An arginine projected from a helix of the target, the DNA repair protein RecO of Lactobacillus delbrueckii subsp. bulgaricus, beside a patch of leucines and an exposed strand. A 66-residue minibinder lay across this site. All structures and binding outcomes here came from computation, and none from experiment.

Target sequence: MAADLLDVHGLLFKRQQYKEADLLAKLWTKELGIVTVIAKGGMRPKSQLAAAVLPFTEGTFGILTRYKGISQLRTYKKLSQHDELFTDLDKNAYLSYLFDLADHAFSEYQKLGGYYDLLLVAFNRIVAGQDPEIIAQIVQLQLLDAFGVAPQLGACVICGKEKGIFDYSIAAGGVVCSDHFRSVSRLHLSPKATALIRTLALLPISRLGEIQIGEDLKKESRRAIAQIYQATVDLHLPSLRFLNEVRGS

Starting binder: MAYKVKIDEDSEEEYFLTEEDIKSYLKSEEGQELIKKAKELKSGKLILILPKEDGSPEIKIVLNLE

Modelled complex:
């Protein structure tokens, strides 16, 4: 089977040492989705690949690939790197979690479509200092569709009502209006938290500007999203446990 | 859900966009008309105001048009 040498654009989001001097790394790419590459000799100080294999390096990666399995990292150009991630525990914890989550939502070499930009824009906004909790909630809510468990957030799951006072029901798979609060079990979210979740799930992250949300409301939506994920996706990610330790929940 | 929208914090004019307008990255007819109006007023943003059920402060989300 012939291998192709091509340029892919994206972000290195995970790496690990492989054998004595090599690295395995995962790339989030526009062209091929998630790709595992080997950087032969990448641990050596004088490696020509050393700059490209730093965590959260964005750029163009020249890879030799058969569109399956482990590809080989051959070249790079136009790297963008963010030294602050070495010393900013919060940003690093959020980014590690979000890409770990996304890594579980897609197969390698699966085209990502709009999810490519979802994660890449989230990365750049967290690096730029936007509230990483809100960015993470947007990503979490919008990735539910990629896991095949997208909730119905546009209208009451029972009657189709779009306006009114709403809560969330995990059992019913979406929002419920006050006319049906007695028909299903529900999370007992404040109407503001429910409205926030409905909004964050549909926002184009690339257009997000300033957002001002009180800490209590942000924690309420965080808890709701955690409950939704626990009941529908049920992943036990060490990166989430670490993030919870860093942010105190 | 329908979202109340303002082009400028100081404007008295209010507009409304649907969830579909927002979800489509404002590519809908209504979204494009609002972008056009914002450009005429030299605004690079829209201010999305979430529905509220009580006297609590409004939640505002800025959407950048560029």
């Amino acid at each position: 089977m012939a291998a192709d040498l091509l340029d892919v654009h994206g972000l290195l989001f995970k790496r690990q040492q492989y054998k004595e001097a090599d690295l395995l790394a995962k790339l989030w790419t526009k062209e091929l989705g998630i790709v595992t590459v080997i950087a032969k000799g990448g641990m050596r100080p004088k490696s020509q690949l050393a700059a490209a294999v730093l965590p959260f390096t964005e750029g163009t990666f020249g890879i030799l690939t058969r569109y399956k399995g482990i590809s080989q990292l051959r070249t790079y150009k136009k790297l963008s790197q963010h030294d602050e991630l070495f010393t900013d525990l919060d940003k690093n914890a959020y980014l590690s979690y979000l890409f770990d989550l996304a890594d579980h939502a897609f197969s390698e070499y699966q085209k990502l479509g709009g999810y490519y930009d979802l994660l890449l824009v989230a990365f750049n906004r967290i690096v730029a200092g936007q509230d990483p909790e809100i960015i993470a909630q947007i990503v979490q809510l919008q990735l539910l569709d990629a896991f095949g468990v997208a909730p119905q957030l546009g209208a009451c799951v029972i009657c189709g009502k779009e306006k009114g006072i709403f809560d969330y029901s995990i059992a019913a798979g979406g929002v419920v209006c006050s006319d049906h609060f007695r028909s299903v079990s529900r999370l007992h979210l404040s109407p503001k938290a429910t409205a926030l979740i409905r909004t964050l799930a549909l926002l184009p992250i690339s257009r997000l500007g300033e957002i001002q949300i009180g800490e209590d409301l942000k924690k309420e939506s965080r808890r709701a999203i955690a409950q939704i994920y626990q009941a529908t996706v049920d992943l036990h990610l060490p990166s989430l446990r670490f993030l919870n330790e860093v942010r105190g929940s | 859900m329908a979202y109340k929208v303002k082009i400028d914090e100081d404007s008295e004019e209010e507009y409304f966009l649907t969830e579909e307008d927002i979800k489509s990255y404002l590519k809908s007819e209504e979204g494009q008309e609002l972008i056009k109006k914002a450009k005429e007023l030299k605004s690079g943003k829209l201010i999305l105001i979430l529905p509220k059920e009580d006297g609590s402060p409004e939640i505002k989300i800025v959407l950048n048009l560029e």

That arginine, Arg198, formed a salt bridge with binder Glu19. The binder's first helix rested on target Leu202, Leu203 and Pro204, and its fourth strand paired with the target's backbone around Gly209 and Glu210. Below, positions up to 66 belong to the binder and all higher ones to RecO. Each mutant was made from the parent, the best design at that point.

## Mutant 1

Ile59Asn probably scored below the starting design, which remained the parent. In the fourth strand, isoleucine had packed against target Lys192 and Leu217. Asparagine instead touched Ile213 and hydrogen-bonded to the backbone of Gly214, which may have been a poor exchange for the nonpolar packing.

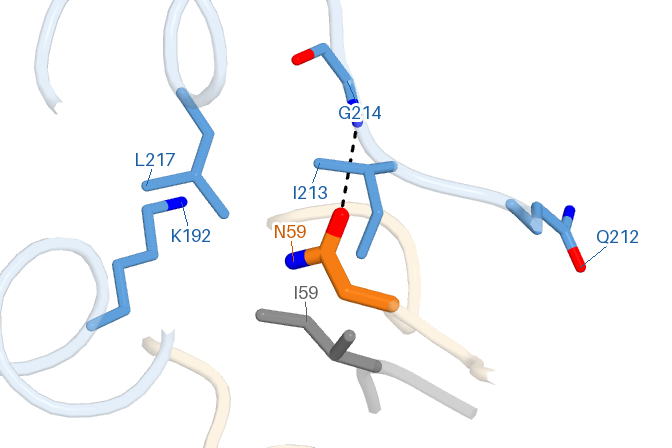
Ile59Asn, with the old side chain gray, the new one orange, and target residues including Lys192, Gly214 and Leu217 blue. These views use one predicted model apiece and draw its polar contacts as dashes; the description keeps to bonds found in a majority of the models.

## Mutant 2

Glu20Phe + Asp21Asn + Lys60Arg was predicted to bind more tightly and became the parent. Neither loop acid had held a steady contact, whereas Phe20 lay against target Ala195 and Arg198, and Asn21 against Leu202. In the fourth strand, Arg60 gained a salt bridge to Glu210 and backbone pairing with Gln212. The binder shifted, and Glu19 lost its bridge to Arg198, ending up near the acidic Glu162. No single edit could be credited.

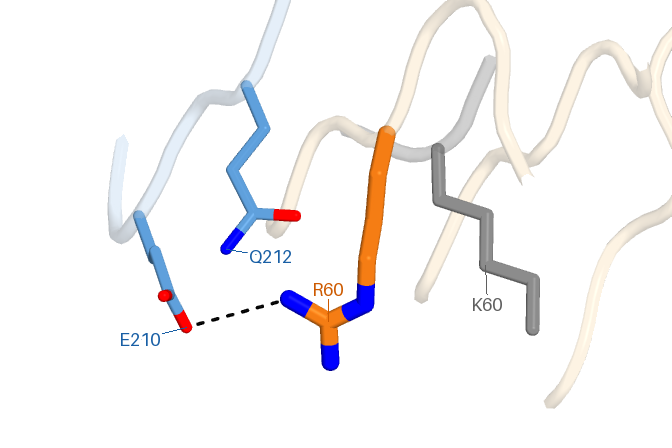
Lys60Arg beside target Glu210 and Gln212.

## Mutant 3

With Tyr3Leu + Asp10Glu + Lys42Gly + Leu65Ile, computed binding went down sharply. Tyr3, in the first strand, had packed against target Thr199 and hydrogen-bonded to it; leucine only grazed it. Position 65 lost its backbone hydrogen bond to Arg207, while loop positions 10 and 42 stayed off the interface. The binder also moved, leaving the cause unresolved.

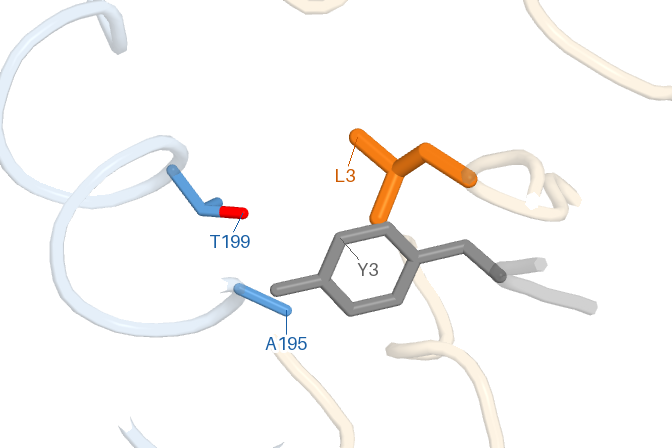
Tyr3Leu near target Ala195 and Thr199.

## Mutant 4

Tyr3Leu + Phe20Asn + Lys23Gln + Ser24Lys scored far below the parent. The hydrogen bond to target Thr199 disappeared again. Asn20 kept contact with Arg198 and bonded to the backbone of Glu162, but left Ala195. In the first helix, Gln23 reached Leu202 and Pro204, and Lys24 made no lasting contact. The new polar bonds may not have made up for losing both aromatic rings.

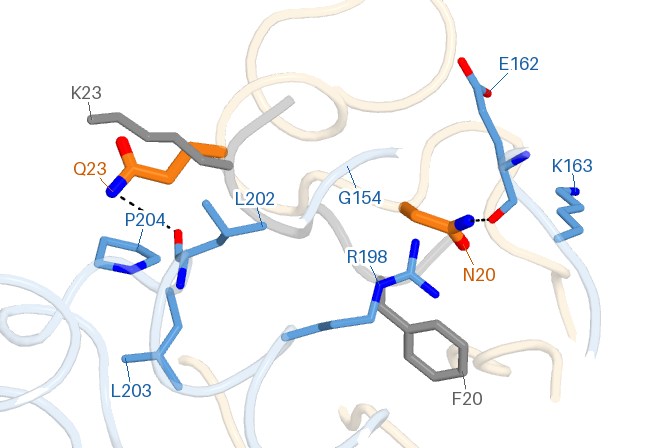
Phe20Asn and Lys23Gln with target Glu162, Arg198, Leu202 and Pro204.

## Mutant 5

Lys52Gln + Ile61Tyr scored about level with the parent and was not kept. Loop position 52 only brushed target Lys192 in either form. Tyr61 retained the contact with Ile211 and extended to Thr199 and Leu208, while Arg60 lost its salt bridge. There seemed to be room for a larger side chain at 61, without evident reward.

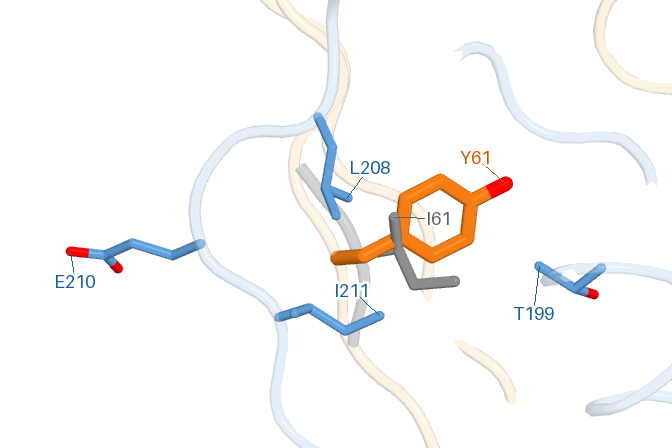
Ile61Tyr among target Thr199, Leu208 and Ile211.

## Mutant 6

The predicted effect of Tyr3Leu + Thr18Glu + Glu19Asn + Glu66Asp was positive, and all four edits were carried forward. Glu19 had sat close to the like charge of target Glu162. Neutral Asn19 packed against that residue and Gly154, with a backbone hydrogen bond to Arg198, so relief of repulsion was a plausible contributor. Position 18 still touched Lys163, position 66 remained marginal, and binder Lys23 settled onto Leu202, Leu203 and Pro204. Leu3 scarcely reached Thr199, so the tyrosine was dispensable in this combination.

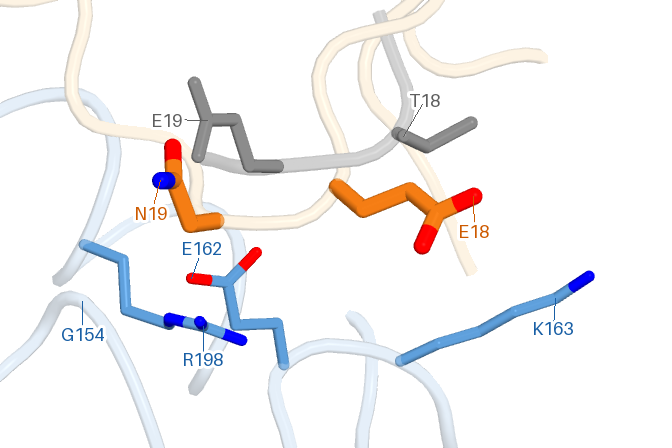
Glu19Asn and Thr18Glu with target Gly154, Glu162, Lys163 and Arg198.

## Mutant 7

Met1Val left computed binding essentially unchanged, and methionine stayed. The binder's first residue traded packing against target Pro191 and Lys192 for a backbone hydrogen bond with Gly164. The terminus appeared to have alternative resting places of similar worth.

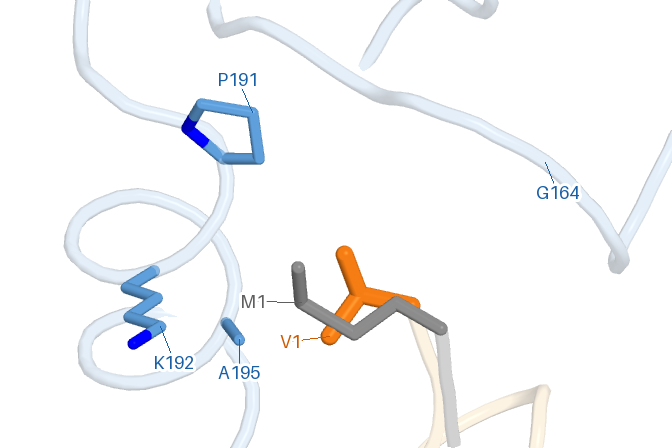
Met1Val near target Gly164, Pro191 and Lys192.

## Mutant 8

Lys23Val + Leu26Asp + Arg60Leu + Val62Asn was far inferior by the score. Position 23 left target Leu202, Leu203 and Pro204 for Arg198 and Thr199, and position 26 lost its faint contacts. Leu60 could not form the salt bridge to Glu210, although both edited strand positions kept their backbone pairing. Valine and aspartate are poor helix formers, so a disturbed first helix might explain the binder's shift, but these edits were not separated.

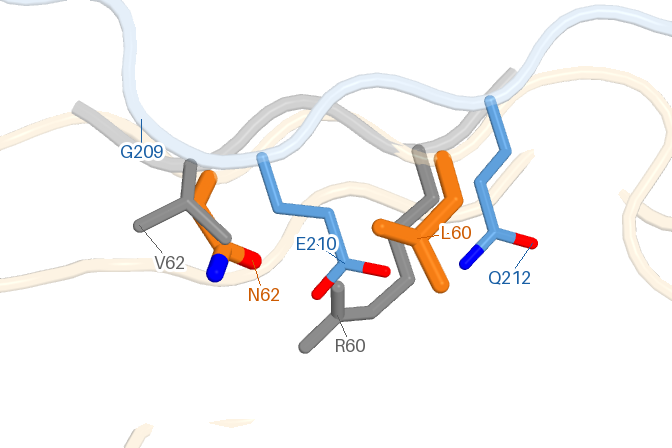
Val62Asn and Arg60Leu along target Gly209, Glu210 and Gln212.

## Mutant 9

The predicted effect of Lys23Glu was neutral, so the parent stood. Glutamate kept the contact with target Pro204 but lost those with Leu202 and Leu203, including a backbone hydrogen bond. Small gains at binder Leu3 and Asn64 may have compensated. This helix position did not seem to need a positive charge.

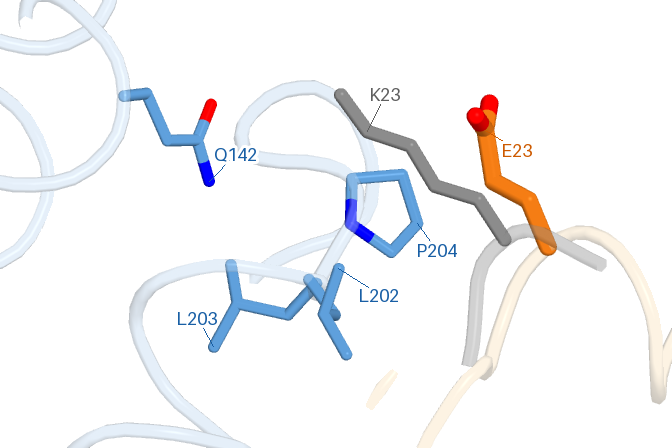
Lys23Glu beside target Leu202, Leu203 and Pro204.

## Mutant 10

Asp66Glu, a reversion, scored on a par with the parent and was set aside. Either acid at the binder's end only skimmed target Arg207, suggesting that this position had contributed little to mutant 6.

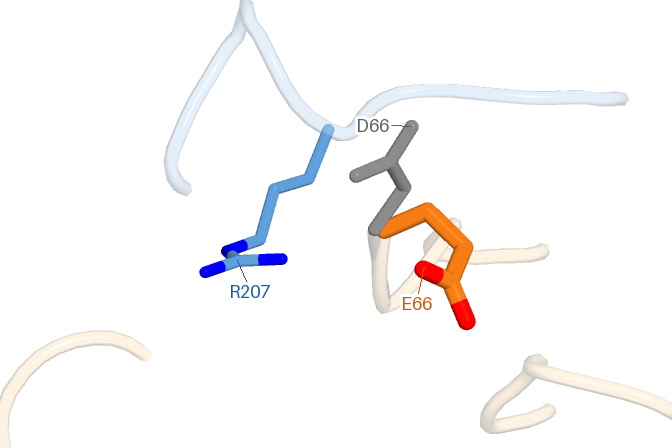
Asp66Glu near target Arg207.

## Mutant 11

Val5Ile + Asn19Glu + Phe20Glu + Asn21Asp was predicted to bind much more weakly. Position 5 stayed out of contact, while the other edits restored the loop's original acids. Glu19 left target Glu162 for Gly164, and Glu20 touched Lys163 in place of Ala195 and Arg198. Asp21 did gain a salt bridge with Arg198, but lost aromatic packing and crowded negative charge probably outweighed it.

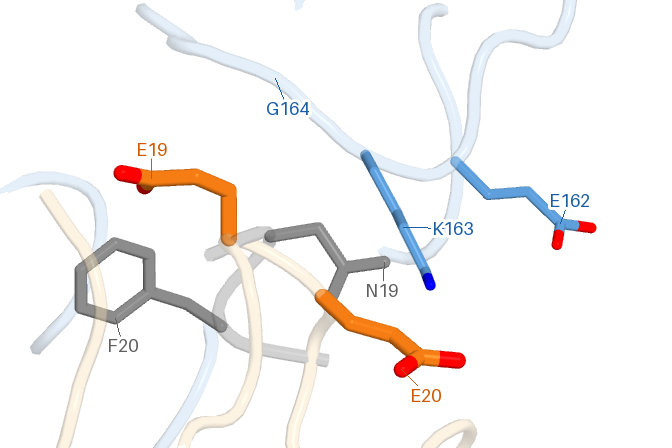
Asn19Glu and Phe20Glu by target Glu162, Lys163 and Gly164, with the old binder laid onto the new pose.

## Mutant 12

Computed binding went down for Leu3Phe + Asn19Glu + Ile22Leu + Leu63Phe. The phenylalanines at 3 and 63 found target Ala195 and Leu203, respectively. Glu19 formed a salt bridge with Lys163 but again faced the negative Glu162. Leu22 lost isoleucine's hold on Leu202 and Leu203, and neighbouring Lys23 also came away. Either the repulsion or the loosened helix could have been responsible.

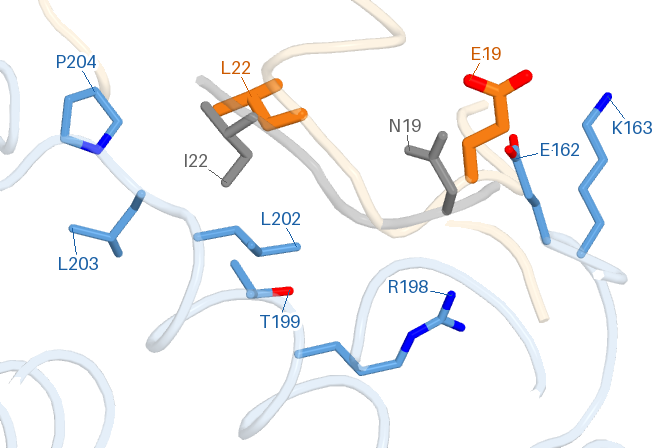
Asn19Glu and Ile22Leu with target Glu162, Lys163, Leu202 and Leu203.

## Mutant 13

Leu65Ile alone was superior by the score and entered the parent. Near the binder's end, leucine had made a backbone hydrogen bond to target Arg207, which isoleucine hardly touched. The contacts did not explain the gain. The same edit had been part of mutant 3, a reminder that a losing combination can contain a useful change.

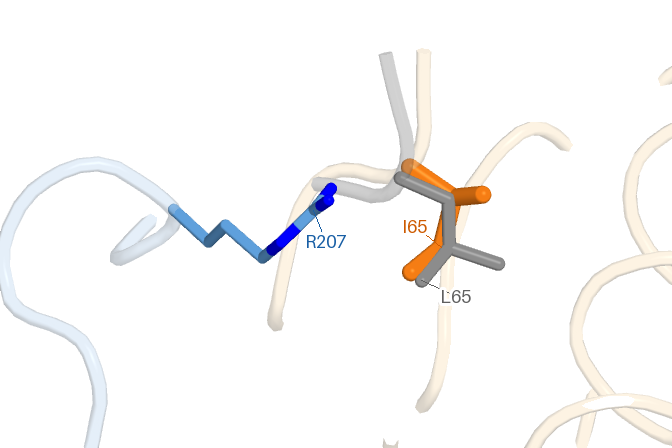
Leu65Ile beside target Arg207.

## Mutant 14

Asn21Gln + Arg60Met had a negative predicted effect. The longer amide moved from target Leu202 to Gly154, and binder Asn19 lost its hydrogen bonds to Glu162 and Arg198. Met60 preserved the pairing with Gln212 but lacked the charge to bridge to Glu210. Since mutant 5 had lost that bridge without a net penalty, the disturbed loop seemed the likelier cause.

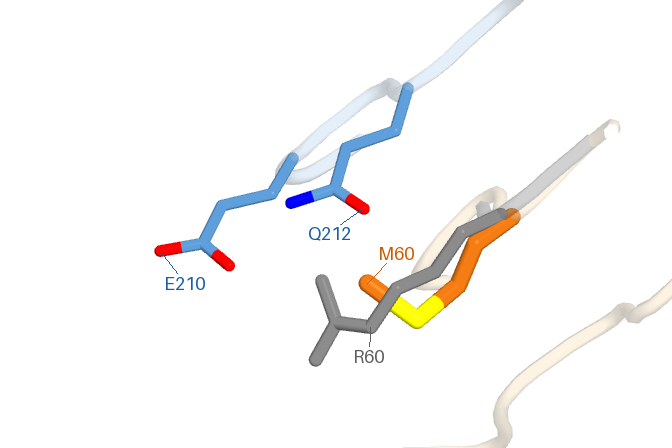
Arg60Met with target Glu210 and Gln212.

## Mutant 15

Ile22Val + Ile61Met was predicted to bind about as tightly as the parent and was not adopted. Valine, branched near the backbone like isoleucine, preserved the contacts with target Leu202, Leu203 and Pro204. Met61 kept Ile211 and added Thr199 and Leu203. As with tyrosine, a longer reach from 61 brought no apparent benefit.

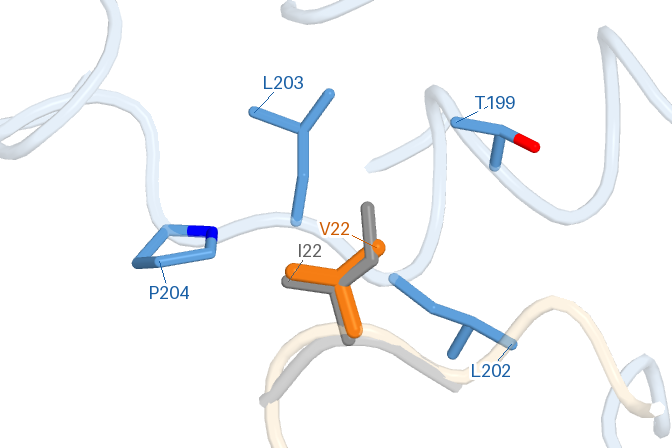
Ile22Val near target Leu202, Leu203 and Pro204.

## Mutant 16

Lys4Ile + Leu48Ala scored slightly above the parent and replaced it. These positions, in the first and third strands, had no stable contact with RecO before or after, and a little packing was lost elsewhere. Any benefit may have arisen within the binder's own sheet, as the interface offered no explanation.

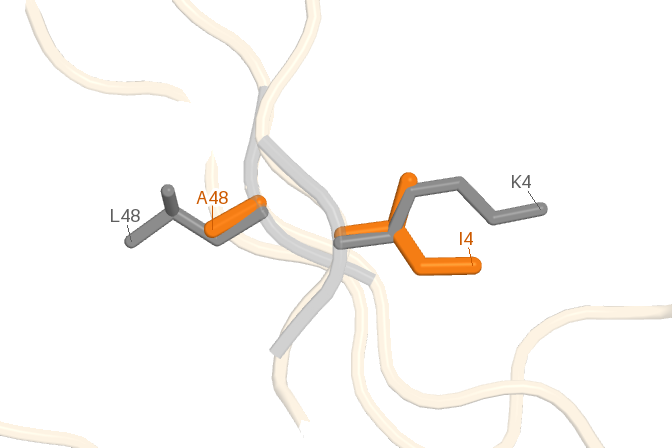
Lys4Ile and Leu48Ala, with no target residue near enough to draw.

## Mutant 17

With Arg60Lys + Asp66Glu, computed binding held steady, and the parent was retained. Lys60 kept the packing and backbone pairing with target Gln212 but made no salt bridge to Glu210, another sign that the bridge was optional. Position 66 still only brushed Arg207.

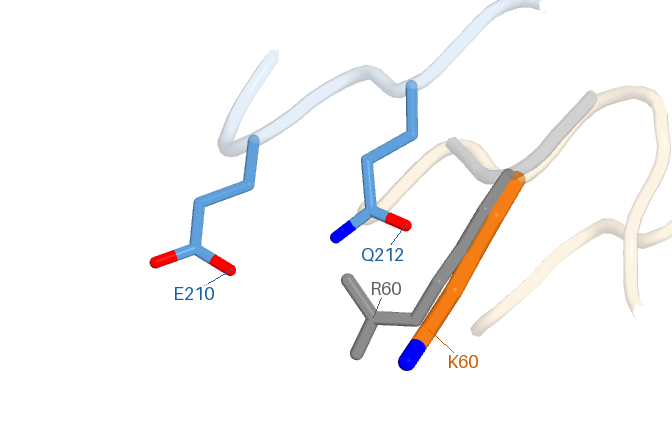
Arg60Lys beside target Glu210 and Gln212.

## Mutant 18

The predicted effect of Phe20Leu + Asn21Trp + Ile22Phe was strongly negative. Leu20 lost contact with target Ala195 and Arg198, and Trp21 moved from Leu202 to Thr199. Phe22 left Leu203 and Pro204 for a broad surface including Leu153, Glu162 and Arg198. The added bulk seemed to pull this segment out of register, despite its new contacts.

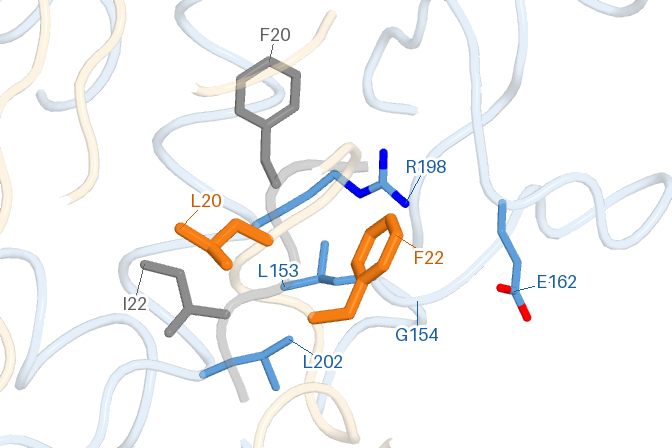
Ile22Phe and Phe20Leu by target Leu153, Glu162, Arg198 and Leu202, with the old binder laid onto the new pose.

## Mutant 19

Leu3Thr was predicted to bind far more weakly and was discarded. Only a glancing contact with target Thr199 was lost directly, but binder Phe20 came off Arg198, and Asn19 switched its hydrogen bonding to the backbones of Glu162 and Gly164. A larger nonpolar residue at 3 may have supported that loop in a way threonine could not.

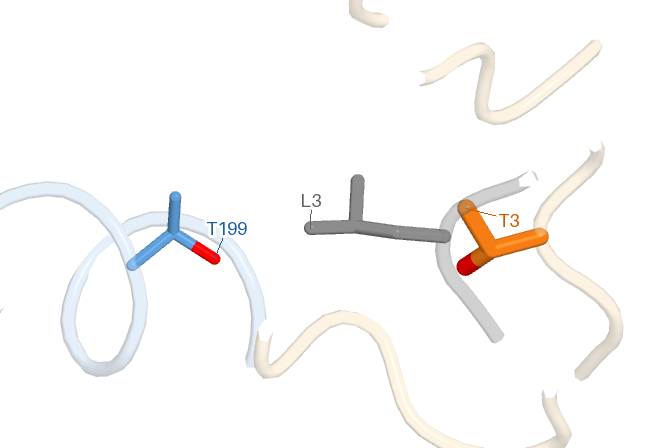
Leu3Thr near target Thr199.

## The resulting design

Mutant 16 was the best overall, scoring far above the start with a confidently predicted interface. It carried Tyr3Leu + Lys4Ile + Thr18Glu + Glu19Asn + Glu20Phe + Asp21Asn + Leu48Ala + Lys60Arg + Leu65Ile + Glu66Asp.

Final binder: MALIVKIDEDSEEEYFLENFNIKSYLKSEEGQELIKKAKELKSGKLIAILPKEDGSPEIRIVLNID

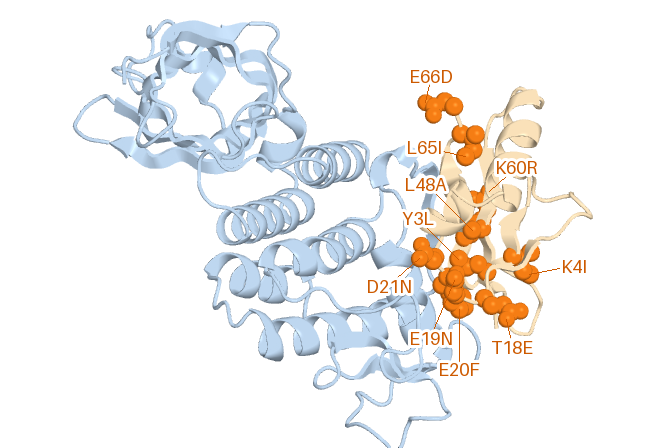
The whole final complex, with the target pale blue, the binder pale orange and side chains that differ from the start as orange spheres.

The predictions favored a binder that held RecO in two places. One was the fourth strand, where binder positions 58, 60, 62 and 64 paired with the target's backbone from Gly214 to Arg207. Nonpolar Ile59, against target Leu196 and Leu217, was probably preferable to an amide. Isoleucine sufficed at 61, and either arginine or lysine served at 60. Just beyond the strand, isoleucine outscored leucine at 65.

The other was the loop entering the first helix. Here the predictions, drawn from combined edits, favored neutral Asn19 by target Glu162, aromatic Phe20 over Ala195 and Arg198, compact Asn21 on Leu202, and isoleucine or valine at 22 against Leu203 and Pro204. They argued against a run of acids at 19 to 21, bulky rings at 21 and 22 together, and a small polar residue in place of Leu3, even though that leucine hardly met the target.